# Substitutions in a nanobody modeled against AP-4 complex subunit sigma

The target was the sigma subunit of the AP-4 adaptor complex from Arabidopsis thaliana. Its site spanned helices, strands and loops, mixing hydrophobic side chains with charged ones.

Target sequence: MGIRFILMVNKQGQTRLAQYYEWLTLEERRALEGEIVRKCLARNDQQCSFVEHRNYKIVYRRYASLFFMVGVDDDENELAILEFIHLLVETMDKHFGNVCELDIMFHLEKAHFMLEEMVMNGCIVETSKANILSPIQLMDKAH

Starting nanobody (VHH) sequence: EVQLVESGGGLVQPGGSLTLSCAASGFTFSDYAMAWYRQAPGKKRELVAGINNTKVPYYMDSVKGRFTISRDNAKNSVYLQMNSLRAEDTAVYYCAAQITLTNPGGDDFDYWGQGTLVTVSS

Backbone model:
């Protein structure tokens, strides 16, 4: 229960990051991503930050040229997901310093590692930026 | 008014070199990541190289080792040194400025220049 997938998509509809917490075939993932991306990118800025799609609620936020889209089950609190998206962005910003799309695109492994610290089996389990980043900082020092 | 003005494009033989320049105005240059994109006829615009606001450069694999991006924050300029040019590098090259994710702004955060044509012809 909870988070089913996380997408990071640019204004042109290109997926920069996809993390799934349920099993889907590659065909199912491509179809889902195409439908969700088209639906979310077509929306007016004045519309609310979520849409329903099949059995998912899609909560999304735009940060500059990137859209963060999170698919959740019906029982999940949409406001908590908006705060999760913001936490992810601020965590990346703390790590990279004035984070931009280029930093994320060229360091996808770090973005995935941050998500692995924050989310376990679709549940948000870590919300401290320092705790999320501590393992990454240790790995950077080991090199 | 935001302006990005590219220069330095032209016709060059394979193996040759060109330096592209982009002069920026109308925004706080040091707060933006800068990038070069290119678009060949019939193809999608693609990233070539980028440089963040702390001067960390990034290169796509197709140009790594041949192209060098740099920026001069005092001159509000970004440069692309292109060496060992190949026919597949032929494209219109665009300078782009990308605002950081946490910097609030208008709805359209990407600024684009008009482009400069690079032709590599054998």

Residues were numbered sequentially along each chain, not by an antibody scheme. All structures were modeled, and every binding outcome was predicted by scoring those models rather than measured.

At the start, binder Leu101 in CDR3 lay among target Tyr63, Leu66, Phe68, Val89, Val99 and Cys100, forming a backbone hydrogen bond with Val99. CDR2 met target Asp103, while binder framework residues Leu47 and Met60 covered target Met105 and Phe106.

## Ala33Asn, Lys55Gly, Val56Pro and Leu101Gly

Together, Ala33Asn, Lys55Gly, Val56Pro and Leu101Gly were predicted to be very harmful relative to the start, which remained the running best. The nanobody could not be placed reliably. Binder Ala33 had touched target Cys100, whereas binder Lys55 and Val56 had lacked stable contacts. Removing the hydrophobic side chain of binder Leu101 was a plausible cause, although it was not tested alone.

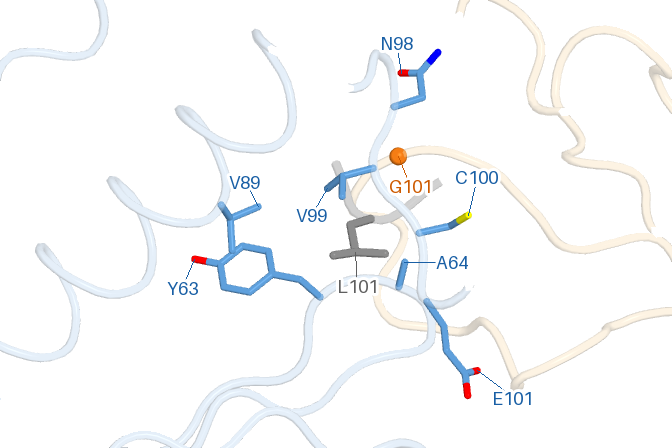
Leu101Gly is shown with the old side chain gray, the new residue orange and target residues, including Tyr63, Val89 and Val99, blue. The close-ups each come from a single predicted structure, whose polar contacts are dashed; the description keeps to bonds found in a majority of the models.

## Ala35Met, Asn52Tyr, Tyr58Val and Asp110Gln

The design carrying Ala35Met, Asn52Tyr, Tyr58Val and Asp110Gln was far inferior to the start by the score and was dropped. Binder Asn52 and Tyr58 had hydrogen-bonded to target Asp103, with the tyrosine also lying against target Leu102, Phe106 and His107. Binder Ala35 and Asp110 had only grazed the surface. Disruption of the CDR2 contacts may have contributed, but no dependable binding geometry emerged to show it.

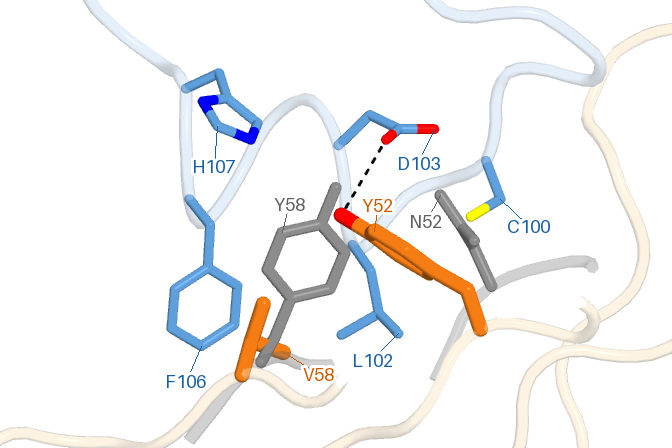
Tyr58Val and Asn52Tyr are shown beside target Leu102, Asp103, Phe106 and His107.

## Asn52Phe, Lys55Arg, Tyr58Glu and Thr100Gly

Combining Asn52Phe, Lys55Arg, Tyr58Glu and Thr100Gly was computed to be favorable, and this design became the running best. Binder Phe52 exchanged a hydrogen bond for packing against target Cys100, Leu102 and Asp103. Unlike the lysine, binder Arg55 engaged the target, forming a salt bridge with Asp103 and hydrogen bonds to the backbone of Phe96 and Gly97. Binder Glu58 gave up target Leu102 and Asp103 but stayed against Phe106 and hydrogen-bonded to His107. Binder Gly100 retained little of the threonine's contact with target Asn98 and Val99.

Arginine may have taken over as the partner of the target aspartate while phenylalanine covered nearby nonpolar surface, but no single substitution could be credited.

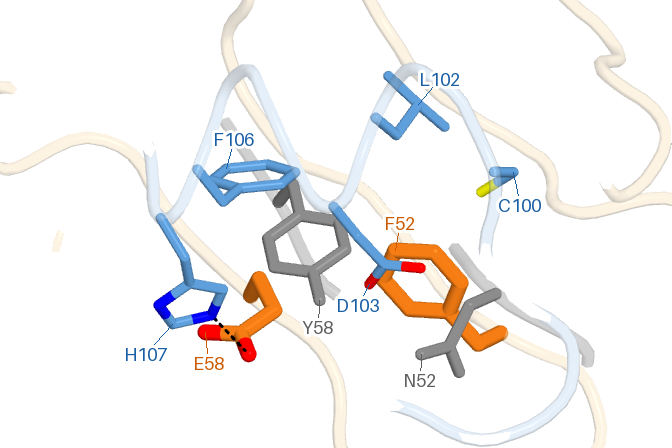
Tyr58Glu and Asn52Phe are shown with target Cys100, Leu102, Asp103, Phe106 and His107.

## Gln98Glu, Ile99Arg, Gly105Tyr and Phe109Trp

As a group, Gln98Glu, Ile99Arg, Gly105Tyr and Phe109Trp were predicted to be harmless but no better, so the running best stood. Binder Gln98 had hydrogen-bonded to target Glu101, and glutamate instead brought like charges together. Binder Trp109 kept the contacts with target Arg62, Ala64 and Ser65 and added a hydrogen bond to the Ala64 backbone. Binder position 99 remained marginal and position 105 unengaged. Gains and penalties may have canceled.

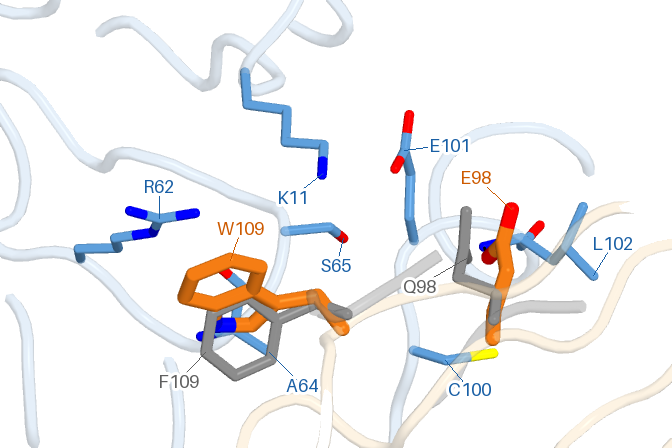
Phe109Trp and Gln98Glu are shown near target Arg62, Ala64, Ser65 and Glu101.

## Asn103Pro

Asn103Pro was computed to be unfavorable and was not kept. Neither residue at this CDR3 position contacted the target consistently. Elsewhere, binder Pro104 gained contact with target Tyr63, while binder Phe109 left target Arg62, Ala64 and Ser65. Proline restricts the backbone, so the cost may have come indirectly from a reshaped loop.

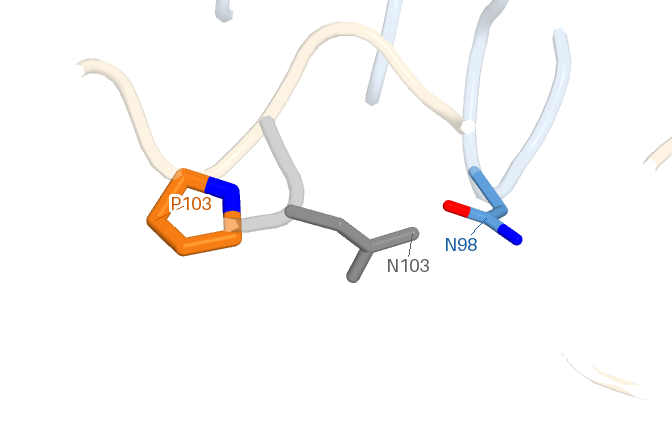
Asn103Pro is shown with target Asn98.

## Thr102Leu

Thr102Leu was predicted to be helpful and was carried forward. In the running best, this CDR3 threonine had rested only against target Asp93. Leucine kept that contact and extended to target Tyr63, Val89 and Glu90, while binder Leu101 regained an earlier contact with Val89. The longer nonpolar side chain probably covered the surface between target helix and strand more fully.

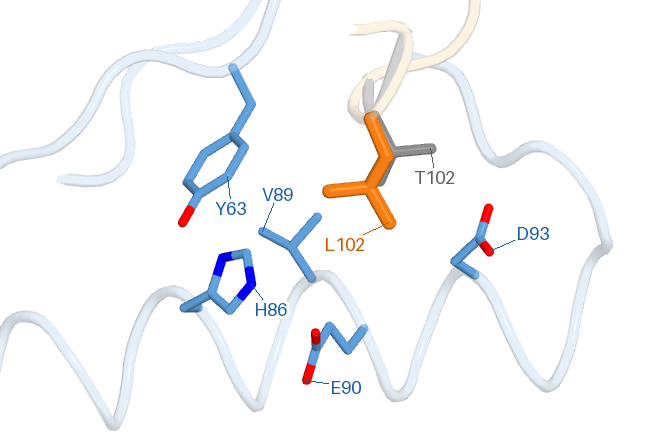
Thr102Leu is shown with target Tyr63, Val89, Glu90 and Asp93.

## Met34Trp

By the score, Met34Trp was inferior to the running best, and it was discarded. Both side chains at this CDR1 position only brushed target Leu102, and contacts elsewhere shifted in both directions. The interface offered no clear explanation.

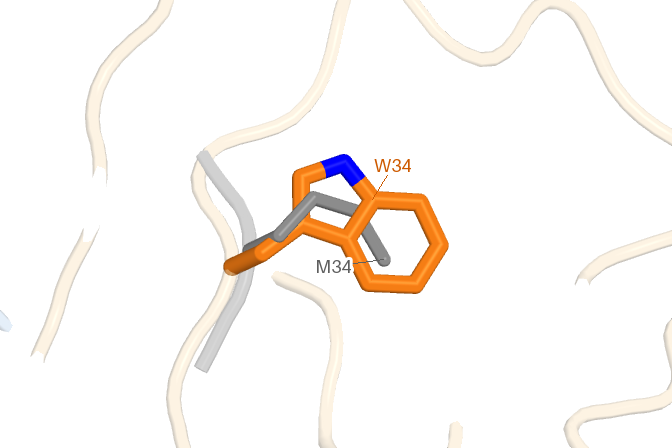
Met34Trp is shown with no target residue near enough to be drawn.

## Phe109Tyr

Phe109Tyr was slightly superior by the score and entered the running best. The CDR3 phenylalanine had lain against target Arg62, Ala64 and Ser65, whereas tyrosine only skimmed target Lys11 and Arg62. A hydroxyl might suit those polar surroundings, but the reduced contacts did not explain the small gain.

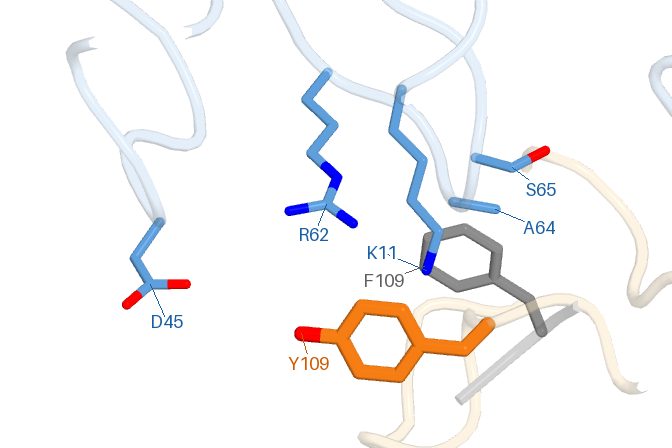
Phe109Tyr is shown near target Lys11, Arg62, Ala64 and Ser65.

## Leu101Val

The Leu101Val substitution was predicted to be harmful, so leucine stayed. Valine preserved the backbone hydrogen bond to target Val99 and the contacts with Tyr63, Leu66 and Cys100, but no longer reached target Phe68 or Val89. The shorter side chain probably underfilled this hydrophobic pocket.

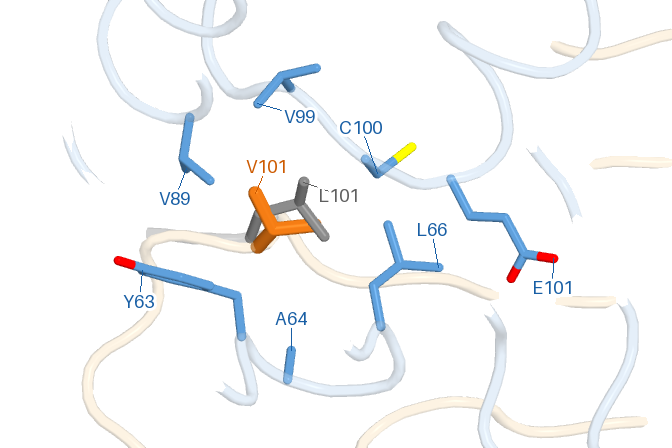
Leu101Val is shown among target Tyr63, Leu66, Val89 and Val99.

## Asp31Leu, Arg55Gly, Glu58Tyr and Leu101Gly

A design with Asp31Leu, Arg55Gly, Glu58Tyr and Leu101Gly was computed to be highly unfavorable and was set aside. The nanobody adopted a different position, with binder Leu31 against target Glu109, His112, Phe113 and Glu116, and binder Tyr58 against target Trp23. The glycines removed both the salt bridge to target Asp103 and the pocket-filling leucine, which may have left too little to hold the original arrangement.

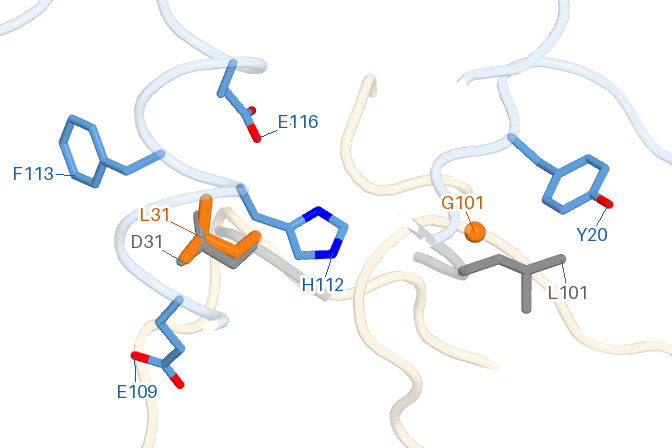
Leu101Gly and Asp31Leu are shown near target Tyr20, His112 and Phe113, with the earlier binder superimposed on this model.

## Ala33Asn, Phe52Pro, Leu101Gly and Leu102Ile

Ala33Asn, Phe52Pro, Leu101Gly and Leu102Ile gave a design far inferior by the score, leaving the running best in place. Its placement on the target was uncertain. Binder Ala33 had been peripheral, but binder Phe52, Leu101 and Leu102 had supplied much of the nonpolar packing. Every design containing Leu101Gly fared far worse, consistent with an anchoring role for that leucine, though other substitutions always accompanied it.

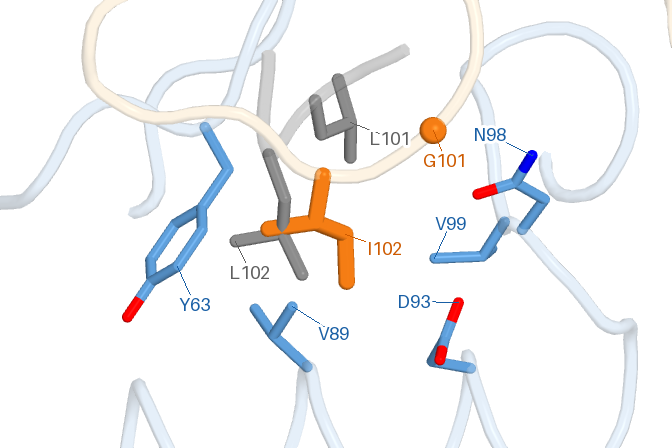
Leu101Gly and Leu102Ile are shown near target Tyr63, Val89 and Asp93, with the earlier binder superimposed on this model.

## Asp108Trp

Asp108Trp was computed to be neutral and was not adopted. The CDR3 aspartate had touched target Ala64. Tryptophan spread over target Lys11, Arg62, Ser65 and Phe67 and hydrogen-bonded to the backbone of target Asn44. The contacts did not reveal why this broader footprint brought no benefit.

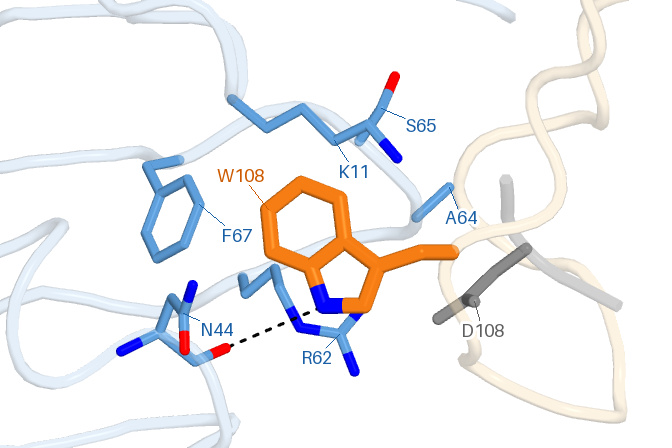
Asp108Trp is shown with target Lys11, Asn44, Arg62, Ser65 and Phe67.

## Leu101Trp

Leu101Trp was predicted to be harmless, without displacing the running best. Tryptophan retained the leucine's contacts and backbone hydrogen bond and also reached target Met8, Met92, Glu101 and Ile104. Taken with the valine result, this suggested that the pocket needed a leucine's reach and accepted further bulk without rewarding it.

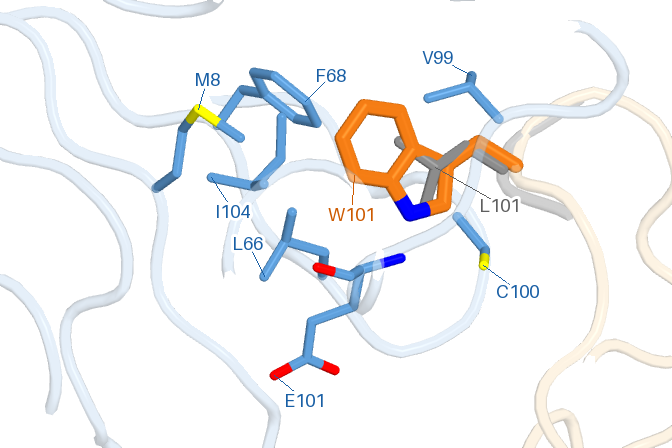
Leu101Trp is shown among target Met8, Leu66, Phe68, Val99 and Ile104.

## Arg55Lys, Glu58Phe, Gln98Val and Gly100Val

With Arg55Lys, Glu58Phe, Gln98Val and Gly100Val, the design was about level by the score, and the running best was retained. Binder Lys55 lost the arginine's salt bridge and hydrogen bonds. Binder Phe58 and Val98 also gave up hydrogen bonds, but both lay against target Leu102, and binder Val100 met target Asn98. Nonpolar packing may have offset the lost polar interactions.

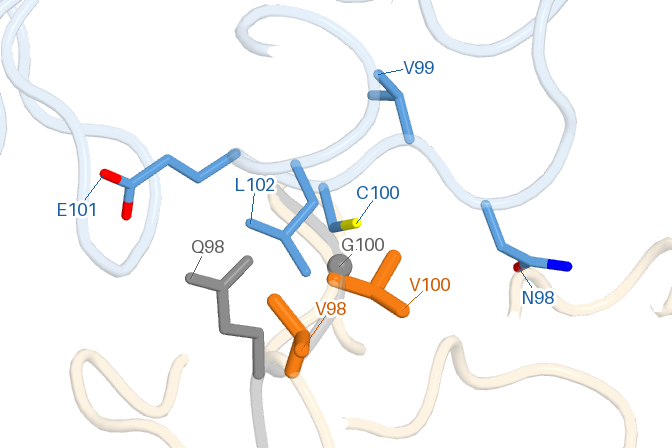
Gln98Val and Gly100Val are shown beside target Asn98, Cys100 and Leu102.

## The resulting design

The best design overall carried Asn52Phe, Lys55Arg, Tyr58Glu, Thr100Gly, Thr102Leu and Phe109Tyr. It was far superior to the start by the score, and its interface was modeled with confidence.

Final sequence: EVQLVESGGGLVQPGGSLTLSCAASGFTFSDYAMAWYRQAPGKKRELVAGIFNTRVPEYMDSVKGRFTISRDNAKNSVYLQMNSLRAEDTAVYYCAAQIGLLNPGGDDYDYWGQGTLVTVSS

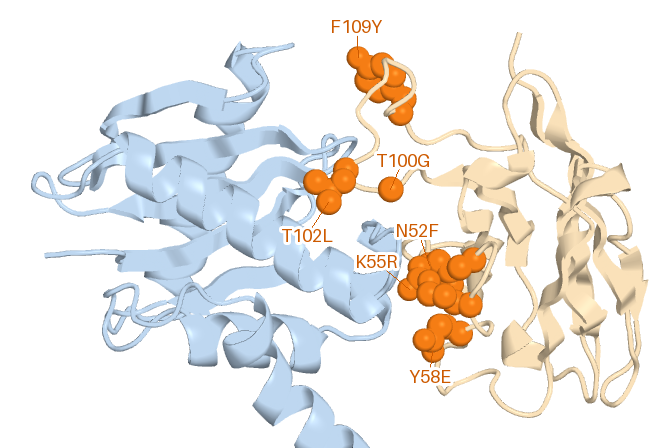
The whole complex is shown with the target pale blue, the binder pale orange and side chains differing from the start as orange spheres.

The predictions favored a hydrophobic pair in CDR3: leucine or tryptophan at binder position 101, reaching target Phe68 and Val89, and leucine at binder position 102, against target Tyr63 and Val89. In CDR2 they favored, as a set, binder Phe52 over target Cys100 and Leu102, binder Arg55 at target Asp103, and binder Glu58 at target His107, although a more hydrophobic combination did comparably well. Tyrosine was slightly preferred at binder position 109, and extra bulk at 108 added nothing. The predictions argued against shortening binder residue 101, placing proline at binder position 103, or placing tryptophan at binder position 34.